Scientist: How does a small helical protein hold on to a surface that mixes greasy side chains, exposed backbone and positively charged arginines? That is the problem at this site on the C-terminal domain-containing protein from Longimicrobium annotated as microcin J25-processing protein McjB.

The target sequence is: MSLVGAAATGVWAALRVPLWLHGRRWTELLRPPAEPGVAVRAPRGAEGAALRMVGLLGTVPGLPWRNTCLYRSVAQCLVLRSFGVPAVVRIGVRSADGGTGIAAHAWVVHDPAAEPPAPDAMTAFPLR

The starting design, an 88-residue minibinder, is: GRERELREYREDEALFDERMRLMARTIRALGRRVRALRRAHAEGGTPEVERALEDAENDFEDMLYYFAIARDGRDETRAAIAALERAA

In silico complex, binder last:
């Protein structure tokens, strides 16, 4: 996969996000992929380039997506899976506003078999 | 054993219920903020009002998705409890 191909992968992932969120298909990303990913032959840094393209597209005004934590997490996960990484999206919460409110965020785990601690004192949902 | 599973599921159900109550409160507050910012934008939006509106709408949309996932988790937990109770 060329560097141009990596950028196209990022654009394609970003363009799919509204469709996946509308149809609730994005919830498939809360669980590990059903089948192992096929390794993609790509130049060093291609995955990073695709992820940077997702980030850049989130800053462009007038595009038909939202620069939200969930949007970015879904796009990043789709990019990672296209490179064969078994990435998942996590959703977690923490107390906010002195305990009268709640903050909720999404983030990406590259490998659920070696999952790092949740960021920002978040506690992930106990999904089954 | 079954008693431990029921206890764990009931604890999960209570946790989902508590978090959903807090999320519902937060969603209502975000909804009020979005409506207020939309009125201010219609009356003569500044770049500051436009940015605040975009941020509030994004937070509101995300929280609705998260609430739906929490509700699904609570409903699945309730189904598991009911299944274990029927097996008794």
């Amino acid at each position: 996969m060329s560097l141009v191909g990596a950028a196209a992968t990022g654009v394609w992932a970003a363009l799919r996000v509204p469709l996946w969120l509308h149809g609730r298909r994005w919830t498939e990303l809360l669980r590990p992929p059903a089948e192992p990913g096929v390794a993609v032959r790509a130049p060093r840094g291609a995955e990073g380039a695709a992820l940077r393209m997702v980030g850049l597209l989130g800053t462009v005004p007038g595009l038909p997506w939202r620069n939200t934590c969930l949007y970015r997490s879904v796009a990043q996960c789709l990019v990672l899976r296209s490179f064969g990484v078994p990435a998942v999206v996590r959703i977690g919460v923490r107390s906010a506003d002195g305990g009268t409110g709640i903050a909720a965020h999404a983030w990406v785990v590259h490998d659920p078999a070696a999952e790092p601690p949740a960021p920002d004192a978040m506690t992930a949902f106990p999904l089954r | 054993g079954r008693e431990r599973e029921l206890r764990e599921y009931r604890e999960d159900e209570a946790l989902f219920d508590e978090r959903m109550r807090l999320m519902a409160r937060t969603i209502r507050a975000l909804g009020r903020r979005v409506r207020a910012l939309r009125r201010a934008h219609a009356e003569g939006g500044t770049p500051e009002v436009e940015r605040a509106l975009e941020d509030a709408e994004n937070d509101f949309e995300d929280m609705l998705y998260y609430f739906a996932i929490a509700r699904d988790g609570r409903d699945e937990t309730r189904a598991a409890i009911a299944a274990l109770e029927r097996a008794a």

Colleague: Two binder helices meet the site, and each mutant is compared with the working design, the best one so far. All structures and binding effects here are computed estimates that no experiment has checked.

Scientist: Take E13L. The binder's Glu13, in the first helix, makes no lasting contact with the target. What does leucine do?

Colleague: The mutant ranks about level with the starting design, so it is not kept. Leucine doesn't engage the target either, which probably explains the indifference.

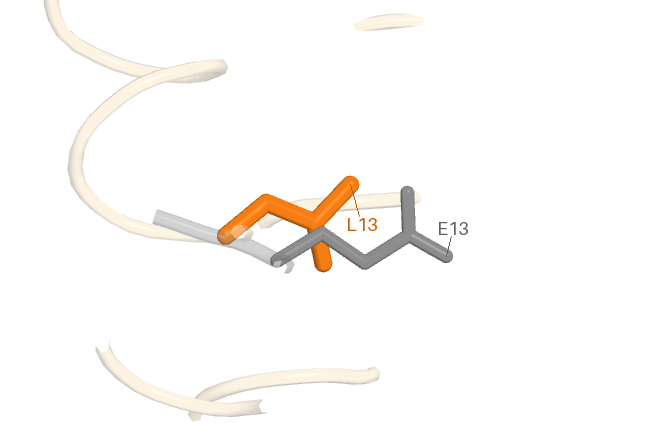
The E13L substitution, with the old side chain gray and the new one orange; target residues, blue in these close-ups, are too distant to appear. In every panel, a dashed line is a polar contact in that particular model; only those that persist from model to model count as bonds in the text.

Scientist: In the second helix, Asn58 rests against the target's loop residues Arg66 and Thr68. What about N58L?

Colleague: That is a predicted loss. Leucine keeps Arg66 but leaves Thr68, and the binder's Ile69 loses the target's Leu30 and Leu127. A small amide may suit this polar loop better than a branched hydrocarbon.

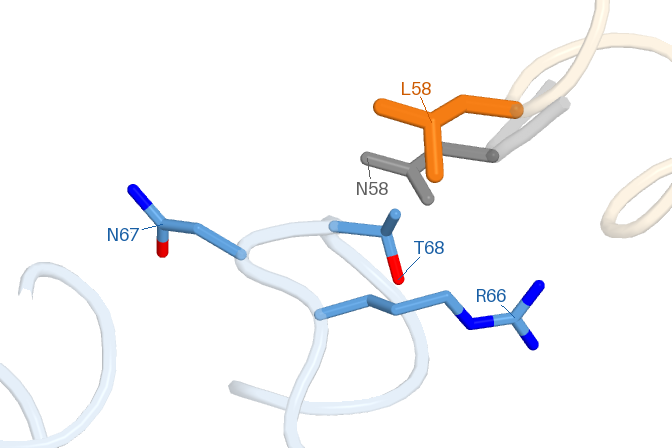
N58L beside the target's Arg66, Asn67 and Thr68.

Scientist: Asp12, in the first helix, lies against the target's Pro126 and forms a salt bridge with its Arg128. How does D12L fare?

Colleague: It is predicted to bind worse. Leucine still meets Pro126 but cannot pair with Arg128, a plausible cost in this design. Farther off, the binder's Met63 gains the target's Ile102, while Ile69 loses Leu30 and Ile91.

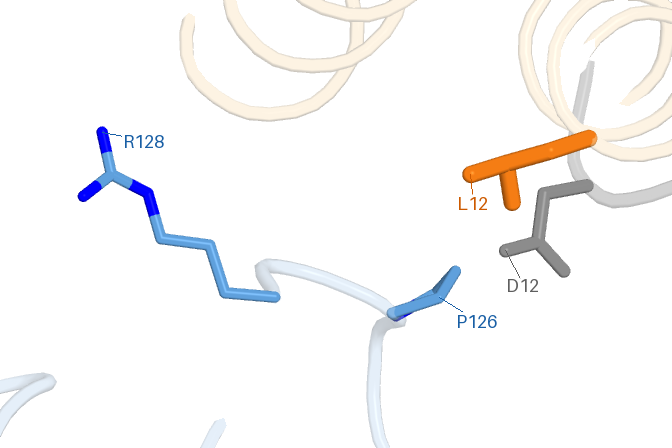
D12L with the target's Pro126 and Arg128.

Scientist: Asp62, in the second helix, touches the target's Thr68 and hydrogen-bonds to both that residue and the backbone of Leu70. What happens with D62K?

Colleague: The mutant is a far poorer predicted binder. Lysine finds no stable partner, both hydrogen bonds vanish, and contacts shift around the binder's Arg19 and Ile69. A short carboxylate can accept hydrogen bonds from a hydroxyl or a backbone NH. A long, positive donor cannot, which likely accounts for much of the loss.

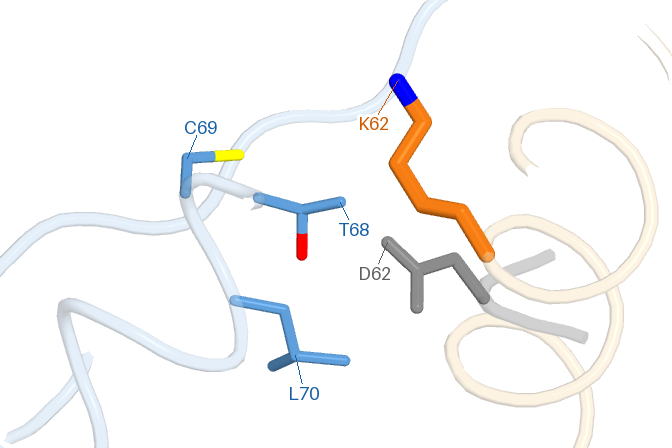
D62K with the target's Thr68, Cys69 and Leu70.

Scientist: Back at Asn58, next to the target's Arg66 and Thr68, how about N58Y?

Colleague: It ranks lower. Like leucine, tyrosine holds Arg66 and gives up Thr68. Other packing changes too, with the binder's Tyr65 leaving the target's Trp26 and Met63 moving from Ala104 to Ile102. Both replacements suggest that a compact polar residue fits this loop best.

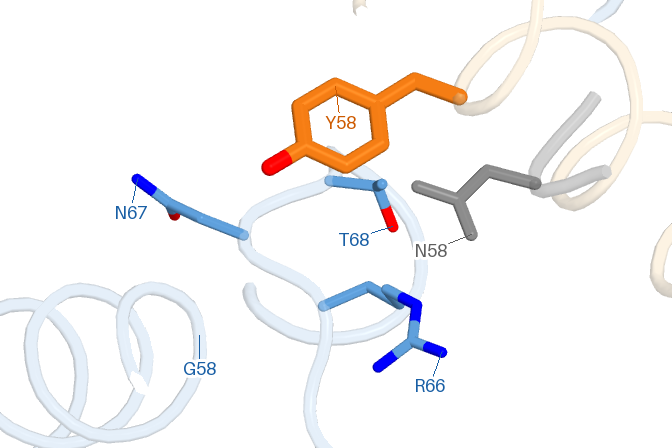
N58Y near the target's Gly58, Arg66, Asn67 and Thr68.

Scientist: The binder's Arg71, in the second helix, sits close to another positive charge, the target's Arg24. What does R71L give?

Colleague: A poorer predicted binder. Leucine lies against the target's Cys69, Ala104 and His105, but the whole binder is posed differently. Removing the repulsion may have come at the price of a hydrophobic side chain that favors a less suitable docking arrangement.

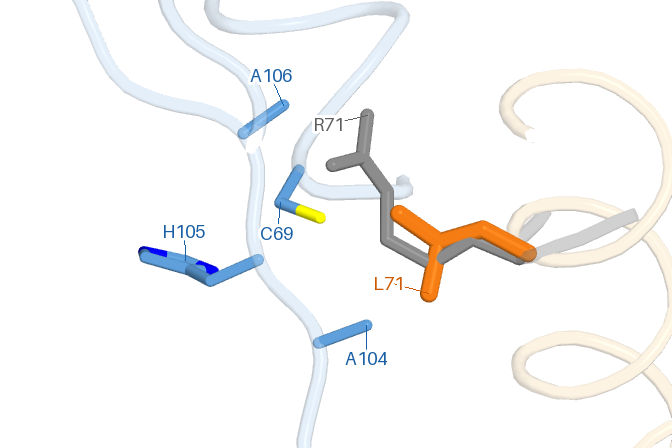
R71L with the target's Cys69, Ala104, His105 and Ala106, the old binder superimposed on the new pose.

Scientist: D12R reverses the charge of the aspartate that touches the target's Pro126 and pairs with Arg128. What follows?

Colleague: This mutant is predicted to bind worse. The new arginine touches Arg128 and hydrogen-bonds to its backbone, but the salt bridge and the Pro126 contact are gone, and the binder's Tyr9 loses Arg128 too. The new bond apparently doesn't pay for putting like charges together.

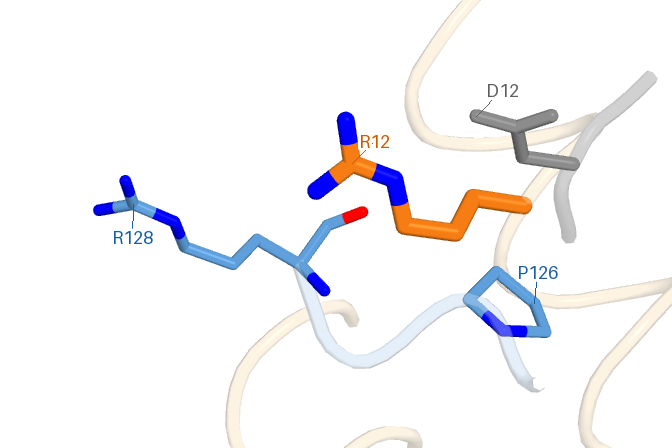
D12R with the target's Pro126 and Arg128.

Scientist: And D12W, which puts a large ring in place of that same aspartate by the target's Pro126 and Arg128?

Colleague: It ranks below the working design. Tryptophan spreads across Pro126, Leu127 and Arg128 without the salt bridge, while the binder's Tyr65 loses the target's Trp26 and Ile69 loses Leu127. Extra bulk here may disturb the seating of the second helix.

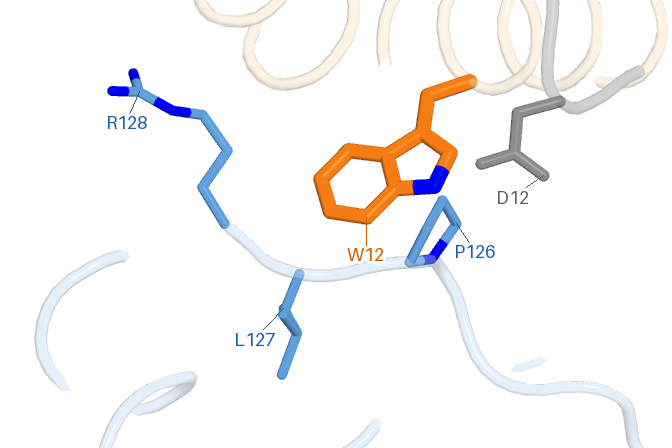
D12W alongside the target's Pro126, Leu127 and Arg128.

Scientist: The binder's Tyr66, in the second helix, nestles among the target's Leu70, Ile91, Ala104, His105 and Ala106, and hydrogen-bonds to the Ala106 backbone. What about Y66H?

Colleague: That is a large predicted loss. The model cannot place the binder reliably, so there are no new contacts to describe. Histidine is shorter and more polar, and presumably can neither fill this hydrophobic pocket nor reach the backbone as tyrosine does.

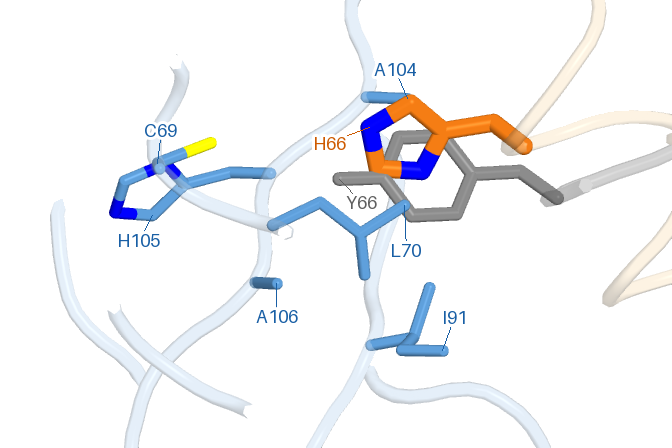
Y66H with the target's Leu70, Ile91, Ala104, His105 and Ala106.

Scientist: Glu11, in the first helix, has no persistent partner on the target. What does E11R do?

Colleague: It is a better predicted binder and becomes the working design. Arginine has no persistent partner either, so the contacts don't explain the gain. An effect on the binder's own helix or charge distribution is possible, but that is conjecture.

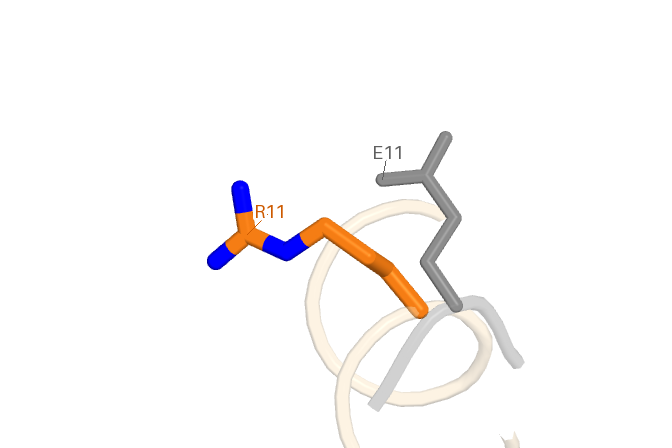
E11R, with no target residue near enough to be drawn.

Scientist: With Arg11 in place, the binder's Arg19, also in the first helix, lies against the target's Val93 and Ile102. How does R19Y compare?

Colleague: It ranks higher and is carried forward. Tyrosine keeps Val93 and exchanges Ile102 for Phe125. This patch is hydrophobic and arginine has no salt bridge there, so an uncharged residue may simply sit more comfortably. The substitution changes both charge and shape, so the ring can't be credited on this evidence.

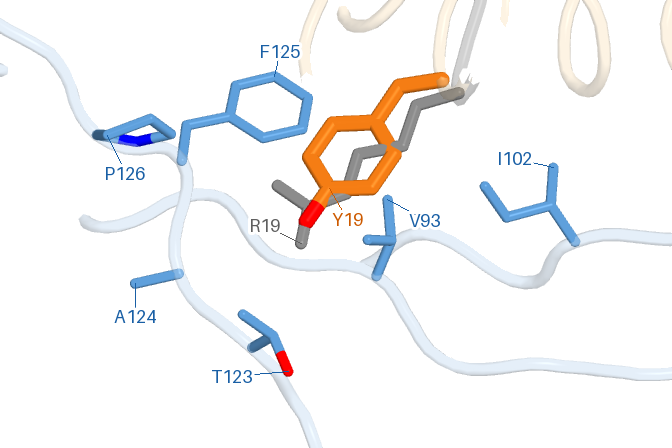
R19Y among the target's Val93, Ile102, Thr123 and Phe125.

Scientist: Glu61, in the second helix, forms a salt bridge with the target's Arg66. What is the outcome of E61Y?

Colleague: A predicted gain, so Tyr61 joins Arg11 and Tyr19 in the working design. Tyrosine lies against Arg66, and the binder's Asp62 now touches the target's Leu70 instead of hydrogen-bonding to its backbone. An aromatic ring can interact favorably with arginine's flat, charged end, which may be worth more than an exposed salt bridge competing with water.

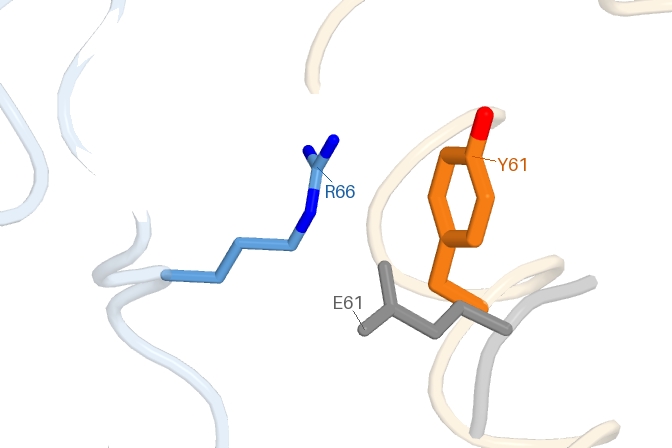
E61Y next to the target's Arg66.

Scientist: The binder's Tyr19 now touches the target's Val93 and Phe125. What if it shrinks, in Y19N?

Colleague: Predicted binding is essentially unchanged, and tyrosine stays. Asparagine contacts Ile102 instead. Since a small amide does about as well as the ring, the earlier gain plausibly came from removing arginine rather than from aromatic packing.

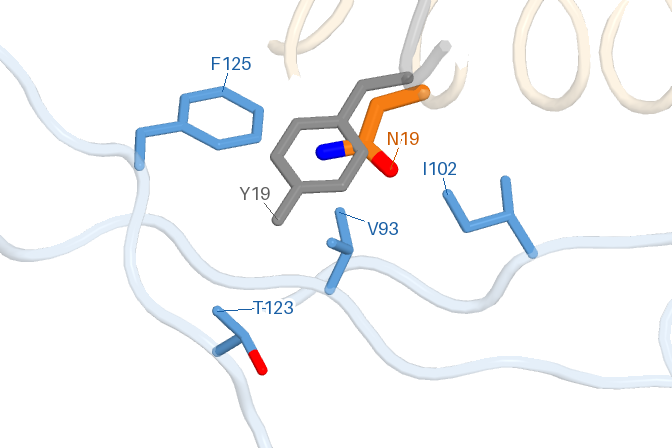
Y19N with the target's Val93, Ile102, Thr123 and Phe125.

Scientist: In the current working design, Asp12 touches the target's Pro126 but no longer bridges to Arg128. How does D12N do?

Colleague: It ranks about the same, and aspartate is retained. Asparagine keeps Pro126, although the binder's Tyr9 loses Arg128. The charge seems dispensable here, where there is no salt bridge to lose. A small polar side chain fits all the results at this position, though leucine, arginine and tryptophan were compared in the earlier background.

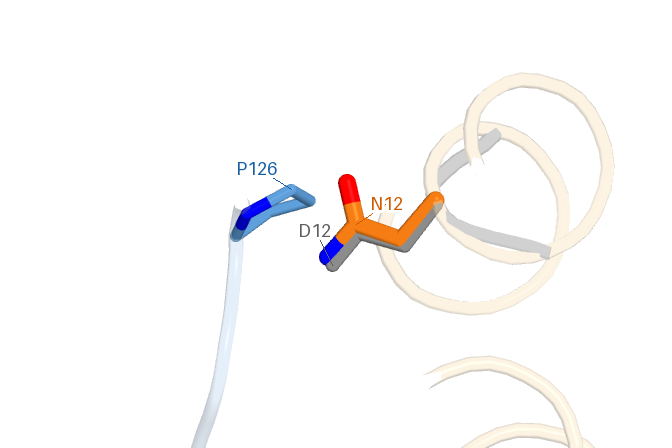
D12N beside the target's Pro126.

Scientist: Glu13 still makes no lasting contact with the target. What does E13L do in this background?

Colleague: Again there is no clear predicted gain or loss, so glutamate remains. Leucine stays clear of the target, and its hydrophobic surface presumably has nothing there to cover.

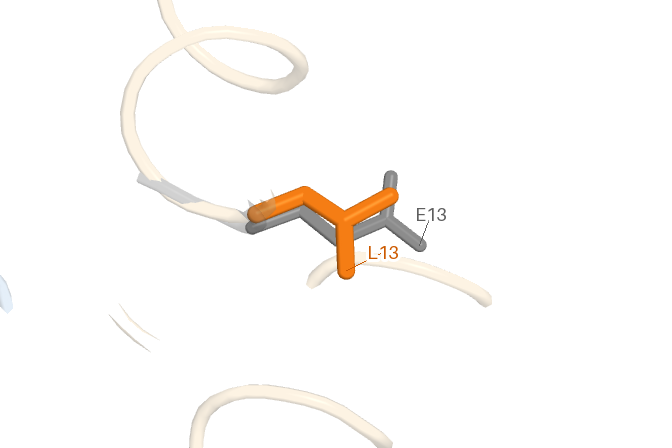
E13L in the updated design, with no target residue close enough to appear.

Scientist: The binder's Leu22, in the first helix, leans on the target's Ile102. What about removing its side chain with L22G?

Colleague: The mutant is a comparable predicted binder, and leucine is kept. Glycine only grazes Ile102, so the leucine contact seems to add little, perhaps because the binder's Met23 also covers that residue. Glycine generally destabilizes helices, so tolerance here is no reason to prefer it.

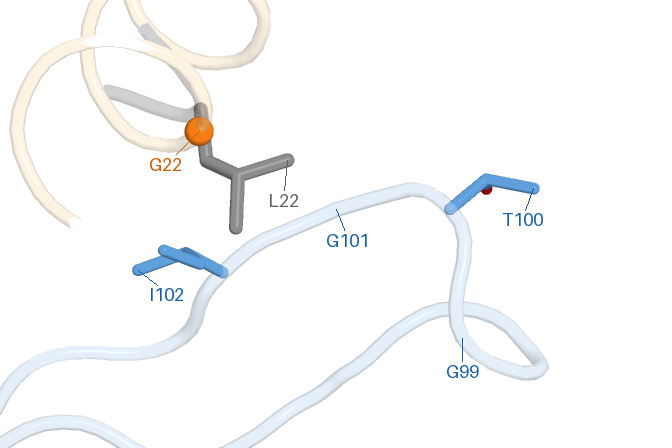
L22G near the target's Gly99, Thr100, Gly101 and Ile102.

Scientist: Which design comes out best overall?

Colleague: The one carrying E11R/R19Y/E61Y. It is predicted to bind far better than the starting design, and its interface is modeled with confidence.

Its sequence is: GRERELREYRRDEALFDEYMRLMARTIRALGRRVRALRRAHAEGGTPEVERALEDAENDFYDMLYYFAIARDGRDETRAAIAALERAA

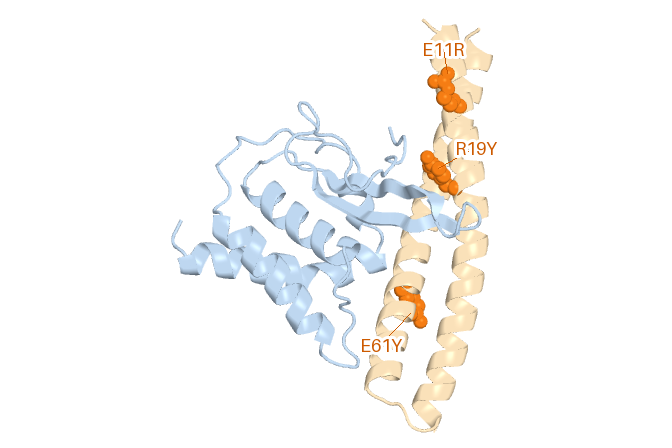
The final complex, with the target pale blue, the binder pale orange and the side chains changed by E11R/R19Y/E61Y as orange spheres.

Scientist: So what does this target want from a binder?

Colleague: The predictions favor a second helix anchored by Tyr66, in the pocket formed by the target's Leu70, Ile91, Ala104 and Ala106, and by Asp62, a short hydrogen-bond acceptor for the target's Thr68. Along the same loop they favor a compact polar residue at binder position 58, and tyrosine over glutamate at 61, facing the target's Arg66.

In the first helix, they favor an uncharged residue at 19 and a small polar one at 12. Arginine at 11 helps for reasons the contacts leave open, while positions 13 and 22 tolerate the changes tried.

The model also has the binder's Phe16, Met23, Tyr65 and Ile69 covering hydrophobic surface, and its Asp72 and Glu76 pairing with the target's Arg24 and Arg31, though no mutant tests their importance.

The predictions argue against histidine at 66 and lysine at 62 above all, then against bulky or greasy residues at 12 and 58, arginine at 12, and leucine at 71. Added hydrophobic surface is favored only where it suits the neighboring target residues and leaves the rest of the binder well seated.